# A nanobody against a bacterial PIN domain nuclease

The target is a bacterial nuclease of the PIN domain family. Its binding site is formed by helices and adjoining loops, with aromatic, aliphatic and charged side chains lying close together. The binder is a nanobody, mutated one position at a time, and each step is compared with the parent sequence, the best design up to that point. All structures and binding outcomes here come from computation, and none from experiment.

Target sequence: MGEVRYLLDTHTFLWWAFDSPELSKRARSLIADRGNQIFVSSASGWEICTKFRLGRLPDARLLVQDLAGWIQKAGLSELKIGLEHAQRAGLFEQPHRDPFDRMIAAQSLVEGMPVIGKDEALAAFGVRLVW

Starting nanobody: QVQLQESGGGLVQAGGSLRLSCAASGRTSSINLMGWFRQAPGKEREFVAAVKRSDGTTYYADSVKGRFTISRDNAKNTVFLQMNSLKPEDTAVYYCAGSALVLVPGYEELYAYWGKGTQVTVSS

The two are predicted to dock like this:
Amino acid sequence: MGEVRYLLDTHTFLWWAFDSPELSKRARSLIADRGNQIFVSSASGWEICTKFRLGRLPDARLLVQDLAGWIQKAGLSELKIGLEHAQRAGLFEQPHRDPFDRMIAAQSLVEGMPVIGKDEALAAFGVRLVW
Amino acid sequence: QVQLQESGGGLVQAGGSLRLSCAASGRTSSINLMGWFRQAPGKEREFVAAVKRSDGTTYYADSVKGRFTISRDNAKNTVFLQMNSLKPEDTAVYYCAGSALVLVPGYEELYAYWGKGTQVTVSS
């Protein structure tokens, strides 16, 4: 049987990348465990670059310049957005939600991956959260 | 907006010790990883050691493990490199470096902030 797979929500990825005290001990352990496969969504890439462009991540310039390269060097995996992810994200009954959160939730459900994150809004979509 | 200022370099005989210091000033809350690189004449700059602000986790290049110790004074935003059992091949300009990111500490490209460097010369 394969490795345990986890999907990071965007805040968890950023808190890990910047060594933020907001990152829980459990999240830090799961990401550091080489027996786990840790995924970062393409949707998180979109969100991070958007926040940087809007001036909300001033220290992220080097990260944004080569996001794919840093993900690879850190031993993380990109989870690309497919049509099945997009269909699920669009069909959720919950209205008026952050499109990035909807995509993360959809990918988690389609791929059967728990999300490392503390955002309770994701749990409302039926996502298994670990924090 | 961040300035890094090294001190403690000099001339020392092989087998001796030196302690380098690096003081960070300015917007120091954006520095989550501080470390040291070195560049010998005719060689590429190489990673020496780094330390995380949050929990003090340390990283060392293989060439210095067991001889060098990096530490951090949280109150003064200062990092130290204690260099023991110095060898002539440790002769280099030592640069303090800082990063907001803590992804892959040994990669020079991670570090946005750099000091001017301090010369360490180890004579035989």

Residues are numbered sequentially along each chain, not by an antibody scheme. Every mutation is in the nanobody, which initially meets the target mostly through CDR3.

## Step 1: L110F

Following L110F in CDR3, the complex is predicted to be less stable. Leu110 rests against the target's Trp70; phenylalanine keeps that contact and also reaches Lys73. Elsewhere, the nanobody's Glu109 gains a salt bridge to Lys73, but its Val104 loses the target's Ala74. The rigid ring may disturb the loop's fit.

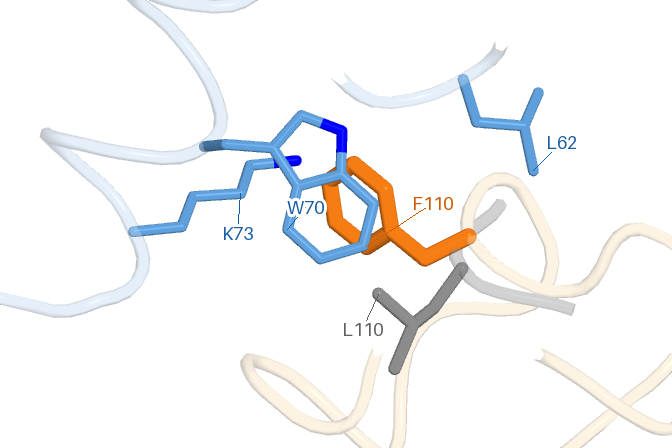
L110F near the target's Leu62, Trp70 and Lys73, with the old side chain in gray, the new one in orange and target residues in blue. Dashes in these pictures mark polar contacts in a single prediction; the description keeps to bonds found in a majority of the models.

## Step 2: V102N

With V102N in CDR3, the target is expected to be bound less well than by the parent sequence. Both residues form a backbone-to-backbone hydrogen bond with the target's Ala17 and touch its Asp19. Asparagine adds a hydrogen bond to Asp19, which perhaps fails to repay the cost of stripping water from the amide.

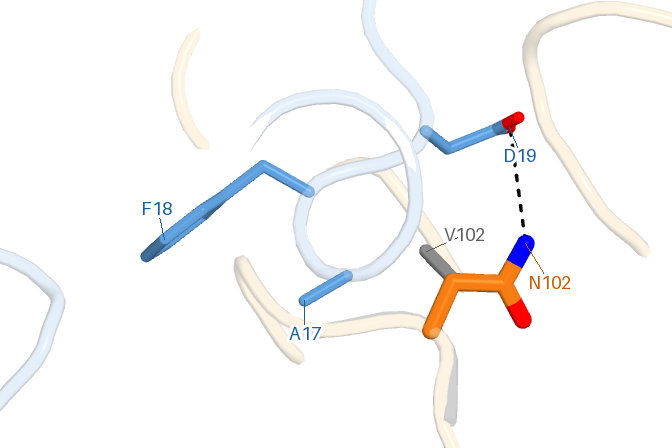
V102N with the target's Ala17, Phe18 and Asp19.

## Step 3: A100S

For A100S in CDR3, predicted binding is about steady. Serine, like alanine, lies against the target's Phe18 and Asp59, and its hydroxyl brings no new interaction. Ala100 stays.

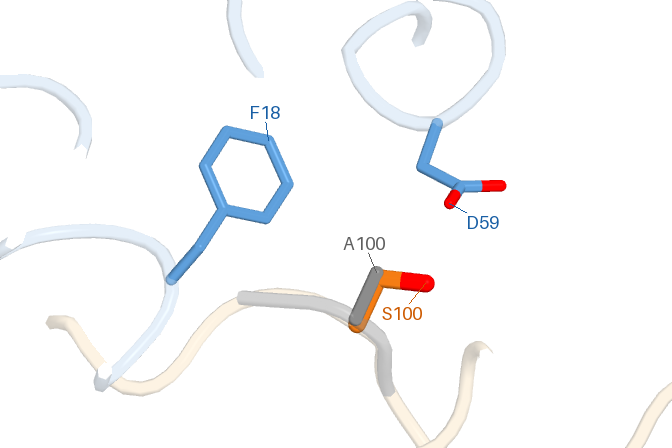
A100S with the target's Phe18 and Asp59.

## Step 4: Y113N

Following Y113N in CDR3, the modelled complex is about equally stable. Tyr113 only grazes the target's Asp59, and asparagine has no persistent contact, so little seems at stake here. The tyrosine is retained.

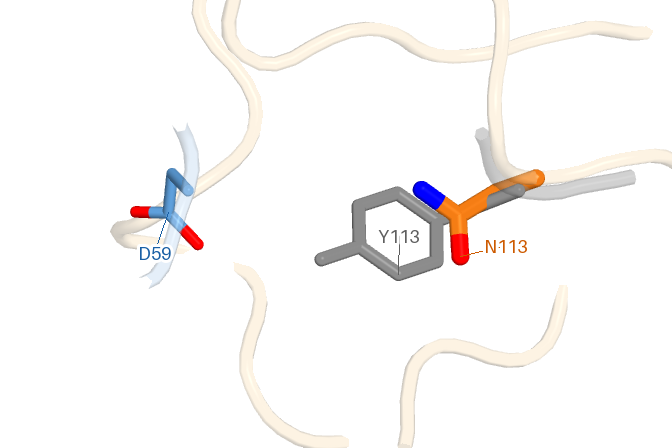
Y113N with the target's Asp59.

## Step 5: L103V

With L103V in CDR3, the nanobody is predicted to hold the target less well. Leucine and valine both touch the target's Trp16, Ala17 and Trp70. The shorter valine probably fills the space among these hydrophobic residues less snugly.

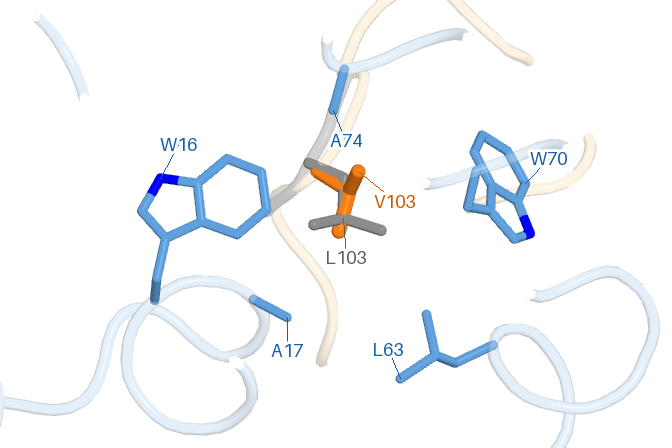
L103V with the target's Trp16, Ala17, Leu63, Trp70 and Ala74.

## Step 6: L103A

For L103A, predicted binding is far lower. Alanine still touches the target's Trp16 and Trp70 but loses Ala17, and the nanobody's Tyr107 and Glu109 both lose Trp70. The decline from leucine through valine to alanine suggests that hydrophobic bulk here anchors the surrounding loop.

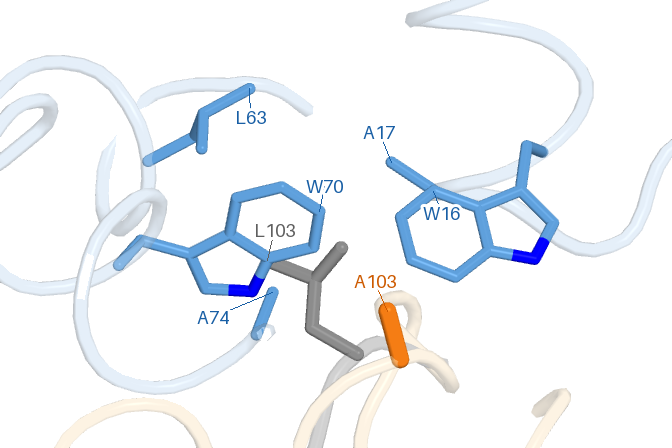
L103A with the target's Trp16, Ala17, Leu63, Trp70 and Ala74.

## Step 7: L101F

Following L101F in CDR3, the complex is predicted to be far less stable. Leu101 nestles against the target's Ala17, Phe18 and Leu63. The phenylalanine variant cannot be placed reliably on the target, so its contacts are unknown. The ring may simply be too large for the space.

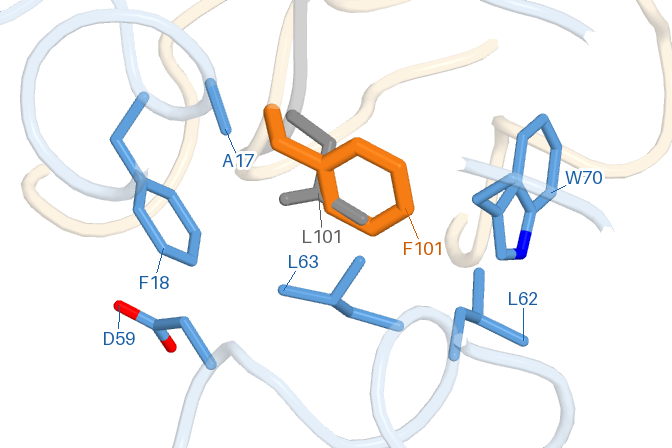
L101F with the target's Ala17, Phe18, Asp59, Leu62, Leu63 and Trp70.

## Step 8: Y107D

With Y107D in CDR3, the target is expected to be bound better than by the parent sequence. Tyrosine lies against the target's Trp70 and Lys73. Aspartate keeps the Trp70 contact and forms a salt bridge with Lys73, which apparently rewards an opposite charge more than a neighboring ring. Y107D is carried forward.

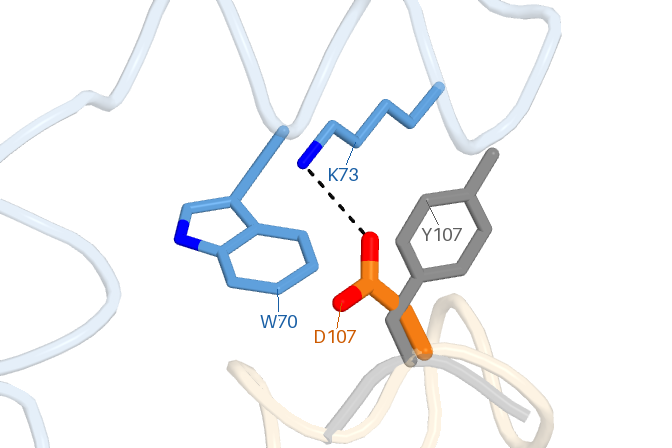
Y107D with the target's Trp70 and Lys73.

## Step 9: K52I

For K52I in CDR2, predicted binding is lower. Lys52 forms a salt bridge with the target's Asp19, although it also sits near the like charge of Arg28. Isoleucine touches Asp19 but has neither charge interaction. In this parent sequence, the attraction seems to outweigh the repulsion.

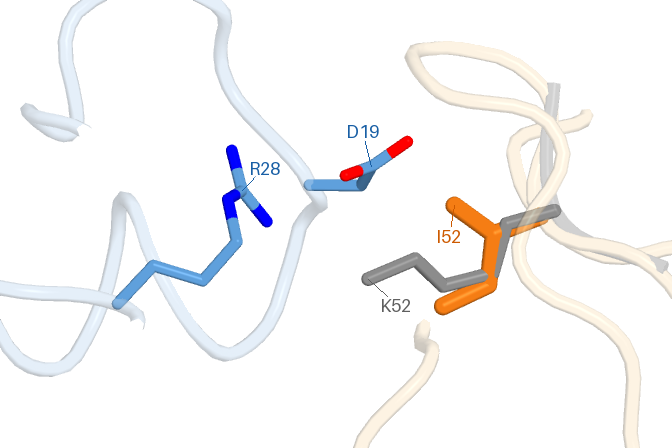
K52I with the target's Asp19 and Arg28.

## Step 10: S54K

Following S54K in CDR2, the computed stability of the complex is about the same. Serine hydrogen-bonds to the target's Asp19 through its backbone and side chain. Lysine trades this for contact with Pro21, while the nanobody's Asp55 comes near the like-charged Asp19. The contacts do not explain why this costs so little. Ser54 stays.

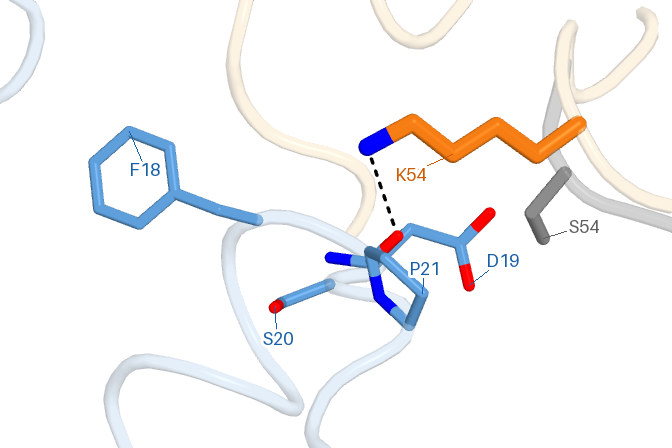
S54K with the target's Phe18, Asp19, Ser20 and Pro21.

## Step 11: E109S

With E109S in CDR3, the target is predicted to be bound about as well as before. In the current parent sequence, Glu109 touches the target's Trp70 and pairs with Lys73; serine keeps only Trp70. The salt bridge may be dispensable because the nanobody's Asp107 already engages that lysine. Glu109 is retained.

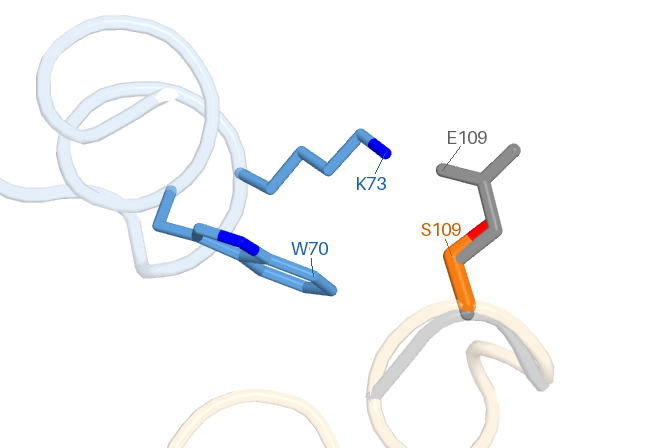
E109S with the target's Trp70 and Lys73.

## Step 12: V104S

For V104S in CDR3, expected binding is lower. Valine spans the target's Trp70, Lys73 and Ala74, whereas serine reaches only Trp70. The nanobody's Asn32, Leu101 and Leu103 gain contacts with Phe18, Leu62 and Ala74 respectively, but these apparently cannot replace valine's nonpolar cover of the helix.

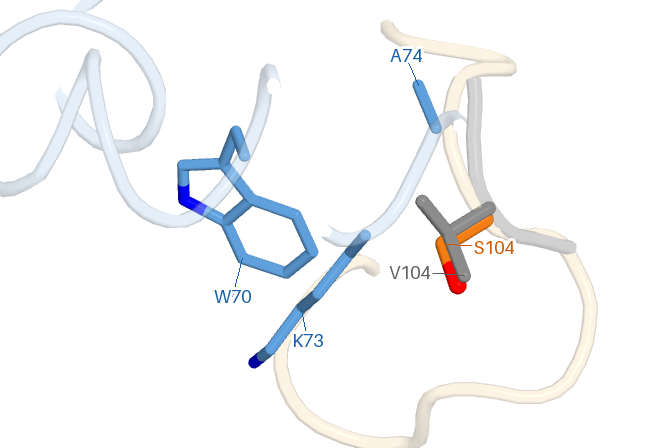
V104S with the target's Trp70, Lys73 and Ala74.

## Step 13: A100T

Following A100T, the modelled complex is about equally stable. Alanine's contacts with the target's Phe18 and Asp59 give way to glancing ones with those residues and Ala17. The nanobody's Leu101 gains the target's Leu62, while its Arg27 loses a salt bridge to Asp59. These shifts may cancel, and alanine stays.

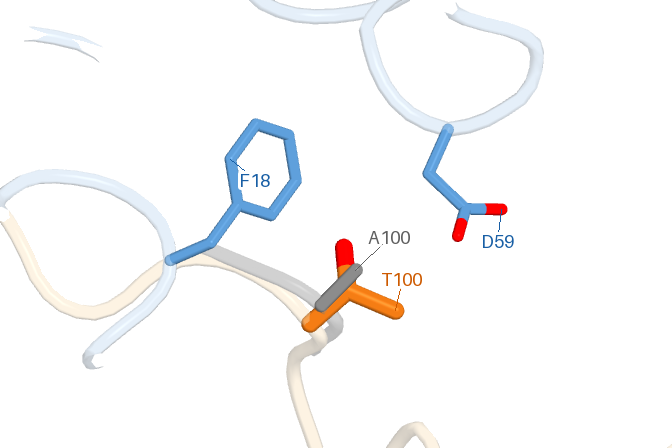
A100T with the target's Phe18 and Asp59.

## Step 14: L110H

With L110H, the target is predicted to be bound less well than by the parent sequence. Histidine, like leucine, touches the target's Trp70. The nanobody's Leu103 exchanges Trp70 for Ala74, however, and its Lys52 loses close packing with Asp19. As with phenylalanine, an aromatic ring here seems to unsettle other contacts.

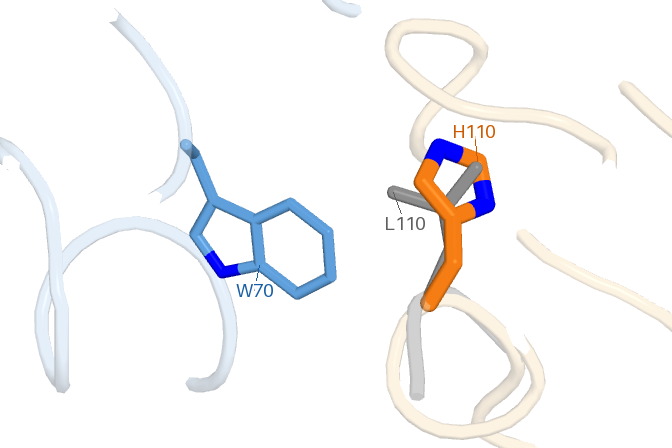
L110H with the target's Trp70.

## Step 15: L110P

For L110P, computed binding is about steady. Proline preserves the contact with the target's Trp70 amid a wider reshuffle. Among other changes, the nanobody's Leu101 exchanges Leu63 for Trp70, its Leu103 loses Trp16, and its Ser54 gains a hydrogen bond to Arg28. Position 110 appears to tolerate aliphatic residues better than aromatic ones. Leucine is retained.

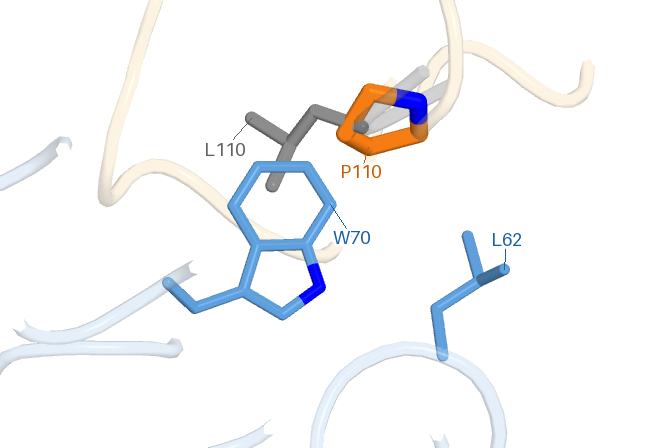
L110P with the target's Leu62 and Trp70.

## Step 16: A100K

Following A100K, the complex is predicted to be more stable. Lysine gives up alanine's contact with the target's Phe18 but forms a salt bridge with Asp59, which the nanobody's Arg27 releases. Its Leu101 also gains the target's Leu62, and its Leu103 gains Leu63 and Ala74. Lysine offers a charge that serine and threonine lack, and may help seat CDR3 more closely. A100K joins the parent sequence.

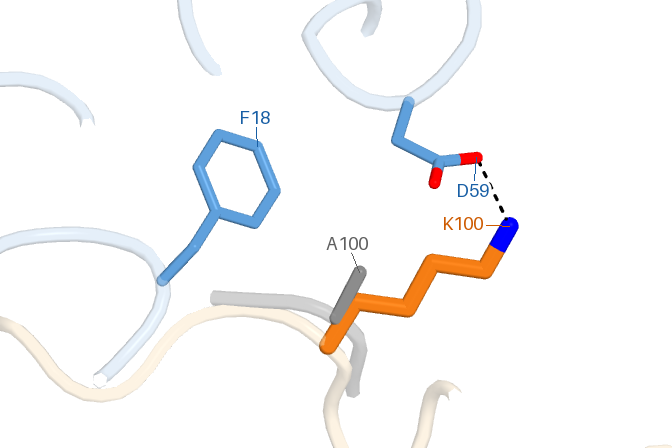
A100K with the target's Phe18 and Asp59.

## Step 17: N32H

With N32H in CDR1, the nanobody is expected to hold the target less well. Asn32 hydrogen-bonds to the backbone of the target's Phe18. Histidine leans against Phe18 and Asp19 without that bond, suggesting that a well-placed polar group matters more here than added surface.

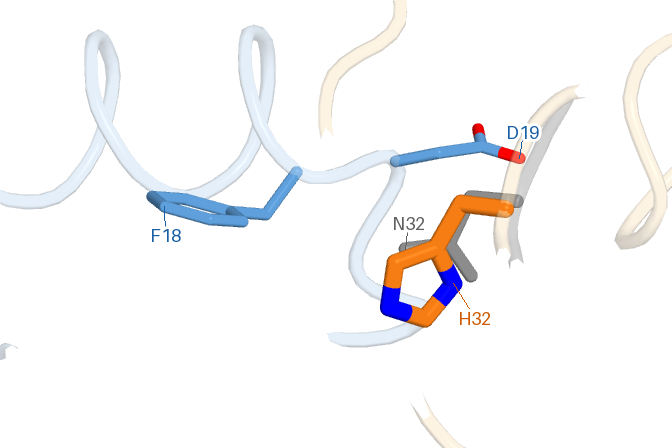
N32H with the target's Phe18 and Asp19.

## Step 18: D55W

For D55W in CDR2, predicted binding is higher. Aspartate scarcely reaches the target's Arg28, while tryptophan lies against it, as aromatic rings often do with arginine. The nanobody's Lys52 loses both its salt bridge to Asp19 and its proximity to Arg28. Its Ser54 exchanges a hydrogen bond with the Asp19 side chain for one with that residue's backbone, and its Leu103 gains the target's Phe13. The benefit may come from both the ring and this rearrangement. D55W is kept.

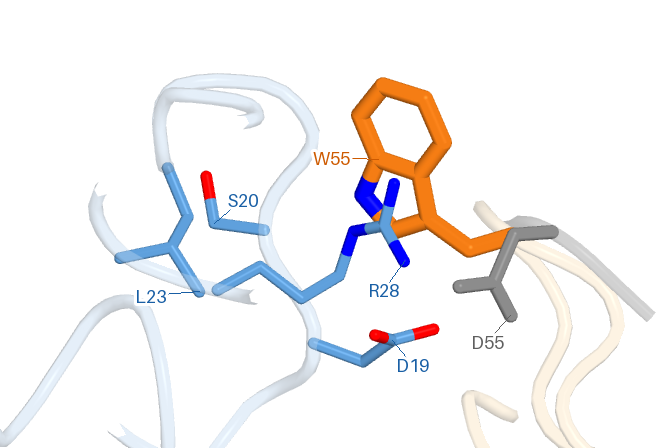
D55W with the target's Asp19, Ser20, Leu23 and Arg28.

## The resulting design

The best design combines Y107D, A100K and D55W. It is predicted to bind far better than the starting nanobody, and its interface is modelled with confidence.

Final nanobody: QVQLQESGGGLVQAGGSLRLSCAASGRTSSINLMGWFRQAPGKEREFVAAVKRSWGTTYYADSVKGRFTISRDNAKNTVFLQMNSLKPEDTAVYYCAGSKLVLVPGDEELYAYWGKGTQVTVSS

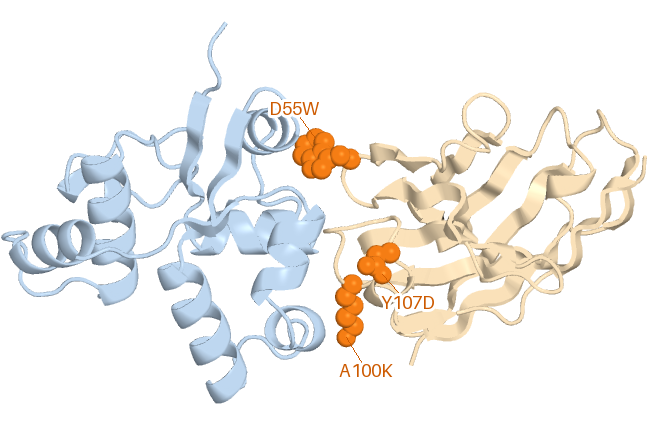
The final complex, with the target in pale blue, the nanobody in pale orange and the side chains that differ from the start as orange spheres.

## What the target wants from a binder

The predictions favor a closely fitted aliphatic core in CDR3. Leu101 meets the target's Ala17, Phe18, Leu62 and Leu63; Leu103 lies among Phe13, Trp16, Ala17, Leu63 and Ala74; and Val104 covers Trp70, Lys73 and Ala74. Val102 bonds backbone to backbone with Ala17, and leucine or proline suits position 110 beside Trp70.

Around this core, they favor lysine at nanobody position 100 for the target's Asp59, aspartate at 107 for Lys73, tryptophan at 55 for Arg28, and asparagine at 32 for the Phe18 backbone. Lysine is preferred to isoleucine at 52, although its salt bridge is absent from the final model. Nanobody positions 54, 109 and 113 tolerate the single substitution tried at each.

The changes to avoid, by these predictions, are above all a smaller side chain at 103 or phenylalanine at 101, and also small polar residues at 102 or 104, aromatic rings at 110 and histidine at 32. An added contact or hydrogen bond does not by itself improve predicted binding, since the fit of the rest of the interface can change with it.